Client: The target is endodeoxyribonuclease RusA from unclassified Ackermannviridae: MITVDLPFRLPGANEYTNACRRNRFAGGKVKSDYTQAVALYFRGLPPVTEPVKIRFIWHERTRRRDKDNVAFGKKFILDGMQSAGFLPNDNNRWVVGFEDCFVYDGRDGVEIEIIEKMEE

The starting antibody Fv, numbered sequentially along each chain, is: VH: QVQLVESGGGVVQPGRSLRLSCAASGFTFSYYIMHWVRQAPGKGLEWVALIRRDGNKKYYADSVKGRFTISRDNSKNTVYLQVNTLRAEDTALYYCARPIGDLYRHTPRGLDYWGQGTLVTVSS VL: QSVLTQPPSVSAAPGQMVTISCSGSSSNTRFFPFSWYQHLPGTAPKLLIYDNNKRPSGIPDRFSGSKSGTSVTLGITGLQTGDEADYYCGTRDLSTIGYVFGGGTKLTVL

A model of the two together, with the target as the first chain:
Amino acid sequence: MITVDLPFRLPGANEYTNACRRNRFAGGKVKSDYTQAVALYFRGLPPVTEPVKIRFIWHERTRRRDKDNVAFGKKFILDGMQSAGFLPNDNNRWVVGFEDCFVYDGRDGVEIEIIEKMEE
Amino acid sequence: QVQLVESGGGVVQPGRSLRLSCAASGFTFSYYIMHWVRQAPGKGLEWVALIRRDGNKKYYADSVKGRFTISRDNSKNTVYLQVNTLRAEDTALYYCARPIGDLYRHTPRGLDYWGQGTLVTVSS
Amino acid sequence: QSVLTQPPSVSAAPGQMVTISCSGSSSNTRFFPFSWYQHLPGTAPKLLIYDNNKRPSGIPDRFSGSKSGTSVTLGITGLQTGDEADYYCGTRDLSTIGYVFGGGTKLTVL
């Protein structure tokens, strides 16, 4: 099992949509910056060689954002994993499922657990 | 005992080149990104370059981009810095450094092991 | 390329406490954890703090780090004459996809 900790808050669906509606350069910059930042946390790890399940532990300061809005951050994480060469593709062959957990502990971040072997 | 030993420094004229080497021991070298950092006389630390574990990605500070080339040979546990078109401002003590990290928990973190440095003096 | 700004110098008497600040762009403070380094003349730099507030093995707990919003700080309590050194903050730099150091702070223990 591989664990990566992102010590920053990812944009939610509303935040990304609002940037895109403002103008296409703002949305493009949000996508580029967050994808590249995530990629730097996965660079240097050996690429996965088997299908994976990905567990996300979302750390939030408040309960203001709905869970699906928070979990939108998967977009940037999956893009970053692919950009880093860690995950070959995010299709059904390579990603067998997601788990989302939410922790309200006064910090921003997400813990990412990569499970290459199914424990059954 | 992690150990990093730099070599290849010396006195050279402007416009000339040197090849710096850093020999690593006491850890699995091929698992680590490697860095070069320099300090000019009377100045602070300046990050110079890094190279990924397999050598396929390399990144440089703006001050050296296009003039310096980082490389590595994992079979020899060695990282190199080719320093070309040297200028007076490249005079510095050059360190190699290893970041915190392991195969299963890779997070961008600090530089926990450093060599003693190799001195490059660019003088006419 | 990003710039990390530190005060050029700080001083305090033995036994006192000092803090050293480090400031940078919102992207530096947003994405990446900060580290702190002690650089004694004639030696290699030494990692004091990583992941904002964690100490490597062998670093005494009188050295502490914090990051809150854009505020990045090294604290040193119980100052000793052996703590006279240059201190650097450092973090990953999104623009170069590399690393960046602050300009350094010279600590004098009076």

Consultant: All structures and binding outcomes here are computed predictions, not laboratory measurements.

Client: For the first round, predict the consequence of light-chain F32Y for target engagement.

Consultant: Probably much weaker engagement. In CDR-L1, F32 rests against A37, L40 and Y41 of a target helix, and with tyrosine no reliable binding arrangement emerges. That largely nonpolar patch may have no place for an added hydroxyl.

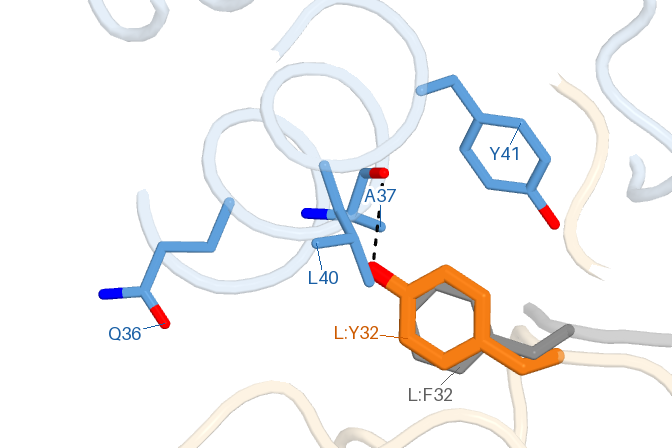
Light-chain F32Y, with the old side chain gray, the new one orange, and target Q36, A37, L40 and Y41 blue. Throughout, dashed lines are the polar contacts of just the one model drawn; only those that persist from model to model count as bonds in the text.

Client: What is the expected binding outcome of light-chain F31M?

Consultant: Probably greatly diminished binding. Light-chain F31 nestles against target F8, D33, Y34 and A37, while its backbone hydrogen-bonds to target Y41. The methionine variant cannot be placed with confidence, suggesting that a flexible chain substitutes poorly for the flat ring.

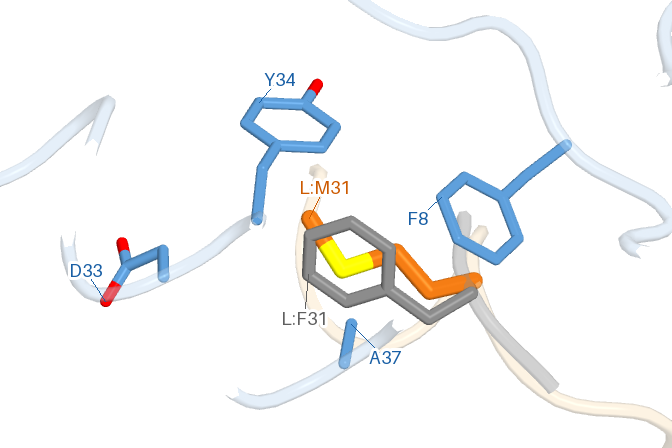
Light-chain F31M beside target F8, D33, Y34 and A37.

Client: Does the light-chain R30I variant still hold onto the target as well as before?

Consultant: Yes, about as well, by prediction. Arginine only grazes target F8 and Y34, as does isoleucine, which also brushes target P7. The backbone hydrogen bond from light-chain L94 to target Q36 disappears at little apparent cost. The start remains the running best.

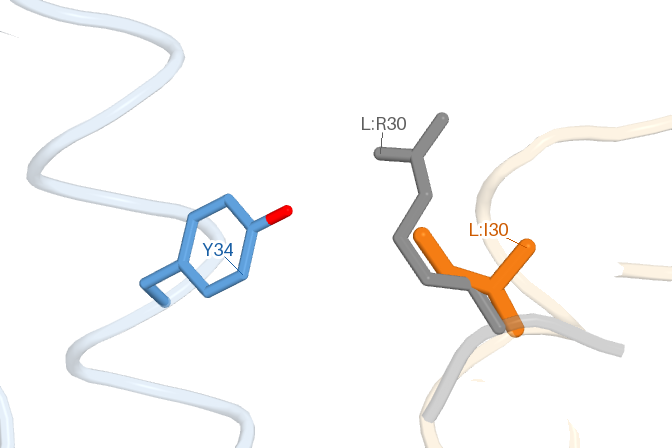
Light-chain R30I beside target Y34.

Client: How should light-chain F31S affect engagement?

Consultant: It probably weakens it sharply. Small, polar serine cannot cover the surface that phenylalanine occupies around target F8 and Y34, which may be why the modelled complex becomes uncertain.

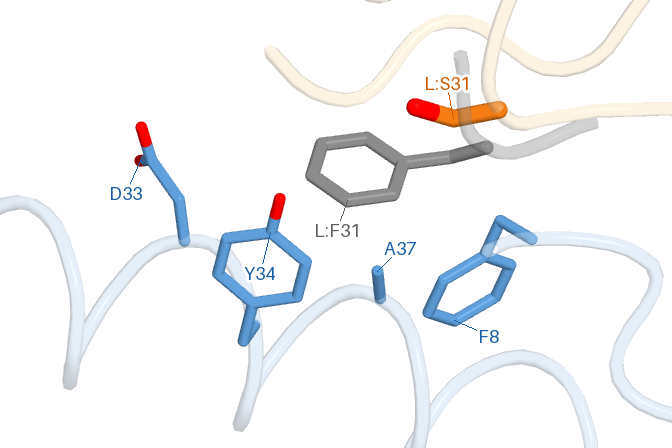
Light-chain F31S, laid onto the earlier design's pose, with target F8, D33, Y34 and A37.

Client: What outcome do you expect from light-chain L94S?

Consultant: Probably diminished binding. This CDR-L3 leucine lies against target D33, Q36 and A37, whereas serine merely skims target L40. Light-chain P33 gains contact with target P7, but heavy-chain R52 loses its packing against target R43, as does light-chain F31 against target D33. Leucine's bulk seems to help seat the binder.

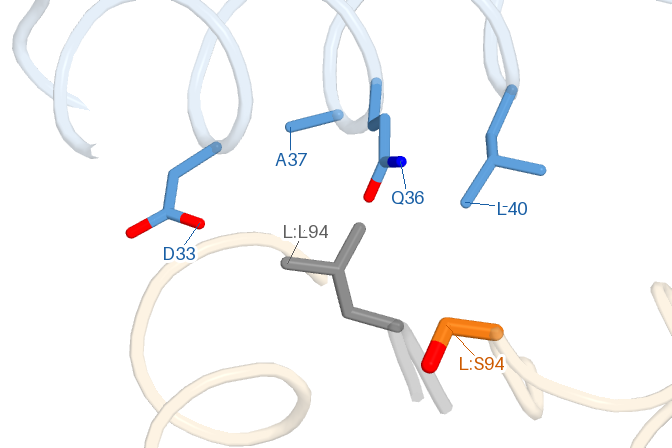
Light-chain L94S beside target D33, Q36, A37 and L40.

Client: Does the heavy-chain I33K variant hold on as well as the running best?

Consultant: Yes, the predicted hold is about the same. The CDR-H1 isoleucine hardly reaches target R43, so there is presumably little to lose when lysine makes no lasting contact. Light-chain R30 now leans on target Y34, but the swap is not kept.

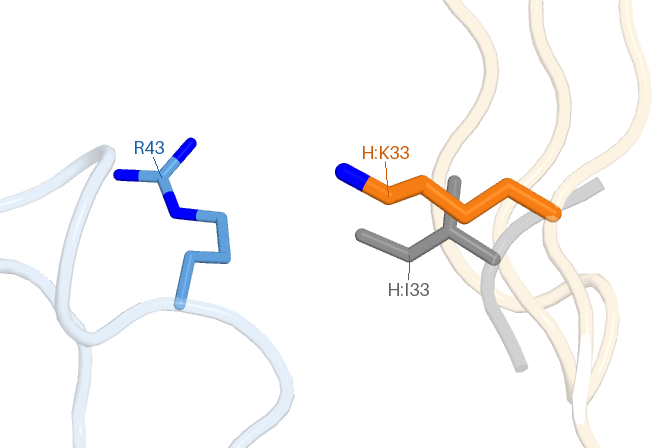
Heavy-chain I33K beside target R43.

Client: Predict what light-chain F31W does to engagement.

Consultant: Probably weaker engagement, though less drastically than with methionine or serine. Phenylalanine's fit against target F8 and the helix again gives way to an uncertain placement. An aromatic ring may help here, but tryptophan's is perhaps too large.

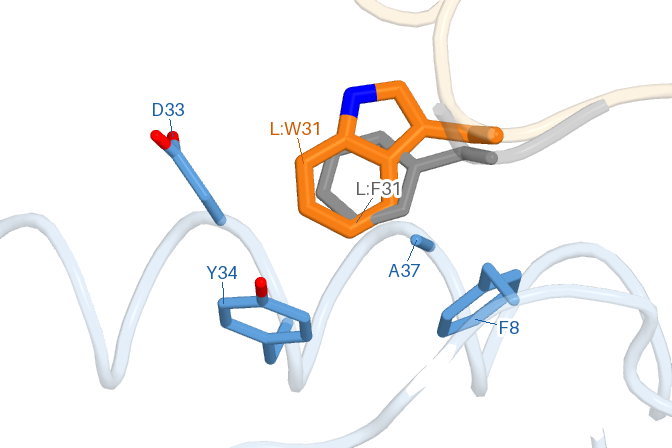
Light-chain F31W beside target F8, D33, Y34 and A37.

Client: What is the expected outcome of light-chain I97Q?

Consultant: Probably improved binding. In CDR-L3, isoleucine simply sits against target L40. Glutamine preserves that contact and adds hydrogen bonds to target R43 through both side chain and backbone. Its amide oxygen is a natural acceptor for arginine, which plausibly explains the gain. This becomes the running best.

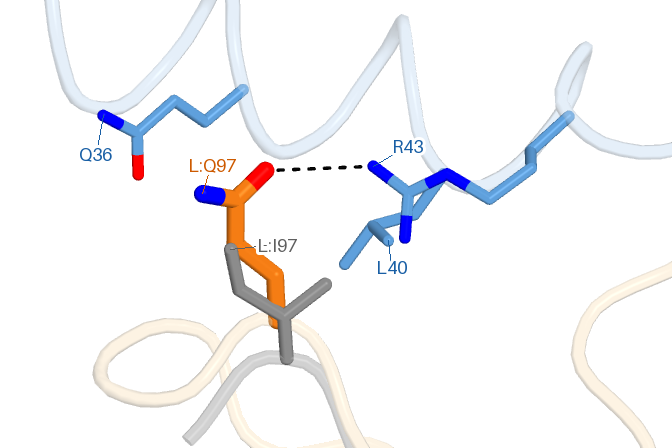
Light-chain I97Q beside target Q36, L40 and R43.

Client: With heavy-chain P99E/H106S added, does it still hold on as well?

Consultant: Yes, and the predicted hold is far better. Both swaps lie in CDR-H3. Position 99 makes no steady target contact before or after. At 106, histidine rests on target G44, while serine pairs backbone to backbone with target T3, hydrogen-bonds to the backbone of target Y41 and meets target L45. A smaller residue may let the loop approach the target's strand, but neither swap is tested alone, so the credit cannot be assigned. Both carry forward.

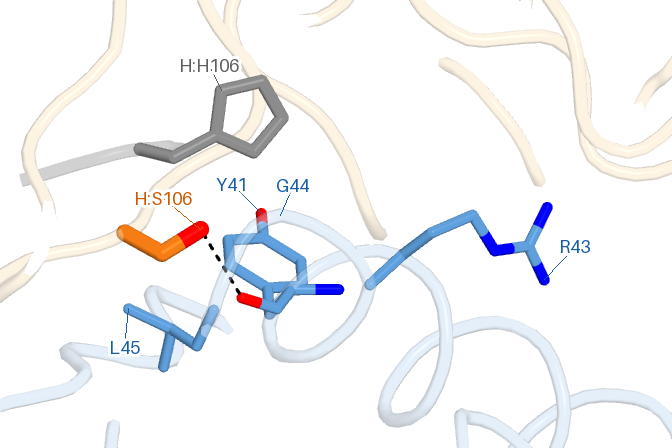
Heavy-chain H106S beside target Y41, R43, G44 and L45.

Client: What consequence does heavy-chain R52Q have for engagement?

Consultant: Probably no real change. This CDR-H2 arginine lies against target R43 and hydrogen-bonds to the target backbone at R43 and A84. Glutamine retains only the packing, and heavy-chain S106 loses its bond to target Y41. Removing a positive charge near the target's arginine might offset those losses. The running best keeps arginine.

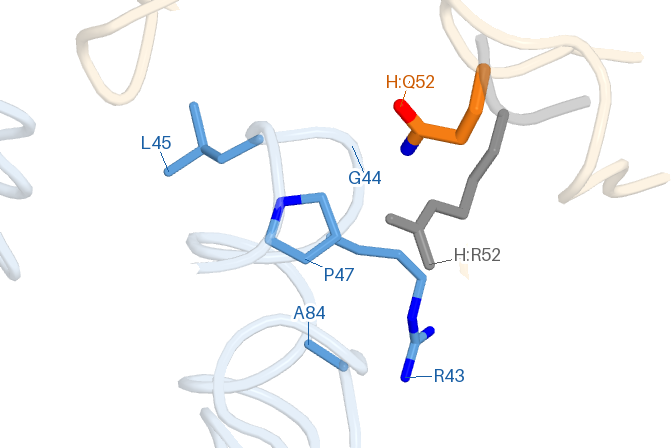
Heavy-chain R52Q beside target R43, G44, L45, P47 and A84.

Client: What should happen to binding with heavy-chain I33N?

Consultant: It probably diminishes. In the running best, isoleucine just brushes target G44, and asparagine touches target R43 and G44 only faintly. These contacts do not explain the drop, especially as lysine is tolerated in an earlier round.

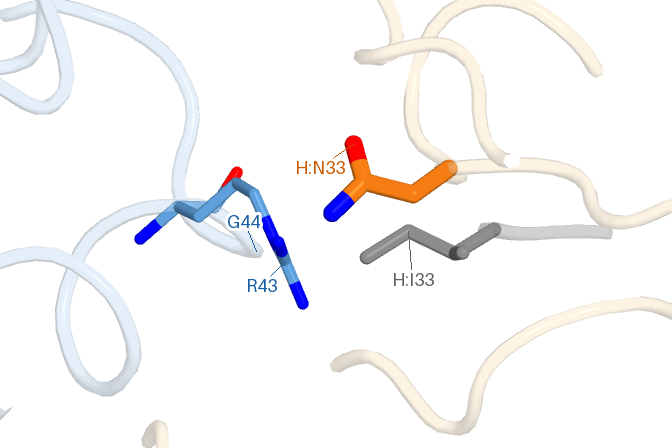
Heavy-chain I33N beside target R43 and G44.

Client: Does the heavy-chain T107R/light-chain F31Y variant hold on as well as before?

Consultant: No, it is predicted to hold on less well. Heavy-chain position 107 trades packing against target Y41 for a salt bridge with target D5. The light-chain tyrosine keeps phenylalanine's contacts except that with target D33. Either swap could be responsible, and neither is kept.

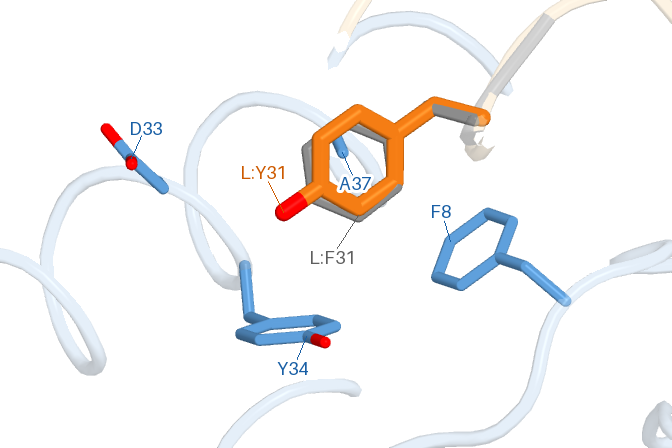
Light-chain F31Y beside target F8, D33, Y34 and A37.

Client: Predict the effect of light-chain L94N on engagement.

Consultant: Probably much weaker engagement. Like leucine, asparagine lies against target Q36 and A37, and it adds hydrogen bonds to the target backbone at D33 and A37. Light-chain Q97 also gains packing against target Q36 and L40, so the contacts alone do not explain the fall. Taken with the serine result, it suggests that this site prefers a nonpolar side chain, since polar groups must shed water to be buried.

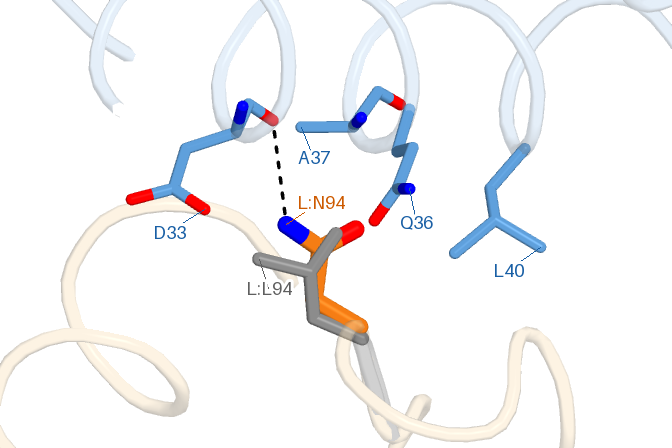
Light-chain L94N beside target D33, Q36, A37 and L40.

Client: What binding outcome is expected for heavy-chain S106V?

Consultant: Probably diminished binding. Valine still meets target L45 but loses serine's hydrogen bonds with target T3 and Y41. It has no hydroxyl, and its branched shape may hinder the backbone pairing. Serine stays.

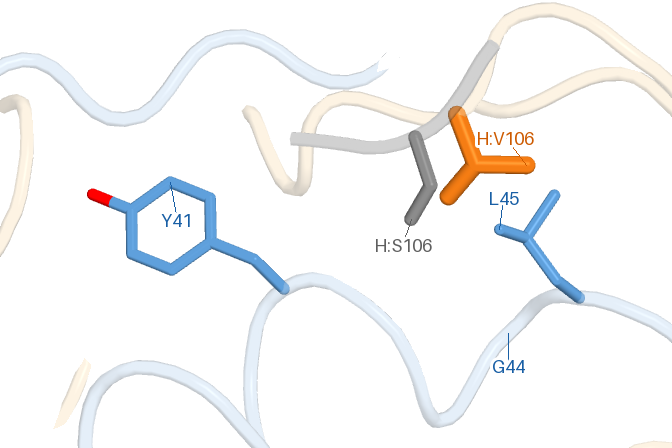
Heavy-chain S106V beside target Y41, G44 and L45.

Client: Does the heavy-chain R109F variant keep its hold on the target?

Consultant: Yes, and it is expected to hold even better. The CDR-H3 arginine has no consistent target contact, whereas phenylalanine settles against target L40 and Y41. Covering more of that nonpolar patch seems to outweigh the loss of the bond from heavy-chain S106 to the target's Y41 backbone. This is the new running best.

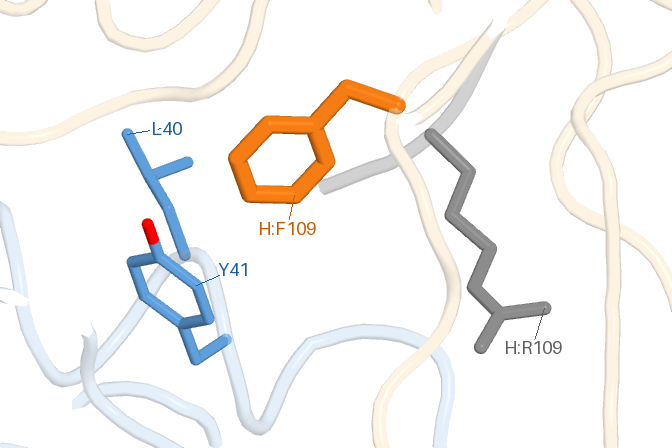
Heavy-chain R109F beside target L40 and Y41.

Client: What does light-chain F32R mean for engagement?

Consultant: Probably much weaker engagement. The ring that covers target A37, L40 and Y41 is gone, and the binder has no dependable modelled position. As with tyrosine, polarity seems unwelcome on this patch.

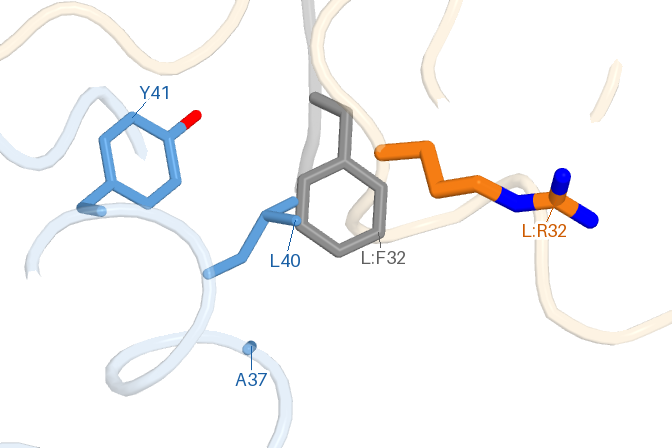
Light-chain F32R beside target A37, L40 and Y41.

Client: Which design ranks best overall?

Consultant: The one combining light-chain I97Q with heavy-chain P99E/H106S/R109F, predicted to bind far better than the start: VH: QVQLVESGGGVVQPGRSLRLSCAASGFTFSYYIMHWVRQAPGKGLEWVALIRRDGNKKYYADSVKGRFTISRDNSKNTVYLQVNTLRAEDTALYYCAREIGDLYRSTPFGLDYWGQGTLVTVSS VL: QSVLTQPPSVSAAPGQMVTISCSGSSSNTRFFPFSWYQHLPGTAPKLLIYDNNKRPSGIPDRFSGSKSGTSVTLGITGLQTGDEADYYCGTRDLSTQGYVFGGGTKLTVL

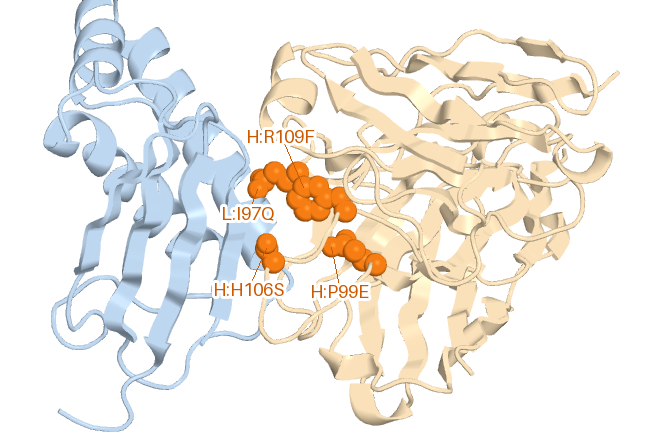
The whole final complex, with the target pale blue, the binder pale orange, and side chains that differ from the start as orange spheres.

Client: What does this target want from a binder?

Consultant: The predictions favor nonpolar cover along the target helix from D33 to Y41: phenylalanine at light-chain 31 and 32 and heavy-chain 109, and leucine at light-chain 94.

Beside that patch they favor hydrogen bonding. Glutamine suits light-chain 97, which in the final design touches target Q36 and bonds to target R43 through its own backbone. Heavy-chain R52 bonds to the nearby target backbone, though glutamine does about as well there. Heavy-chain Y104 and S106 pair their backbones with target T3, and small serine is preferred to valine at 106.

They disfavor polar groups at light-chain 32 and 94, smaller or bulkier replacements for light-chain F31, and asparagine at heavy-chain 33. An added hydrogen bond or salt bridge does not guarantee better predicted binding, so preserve the nonpolar fit against the helix first.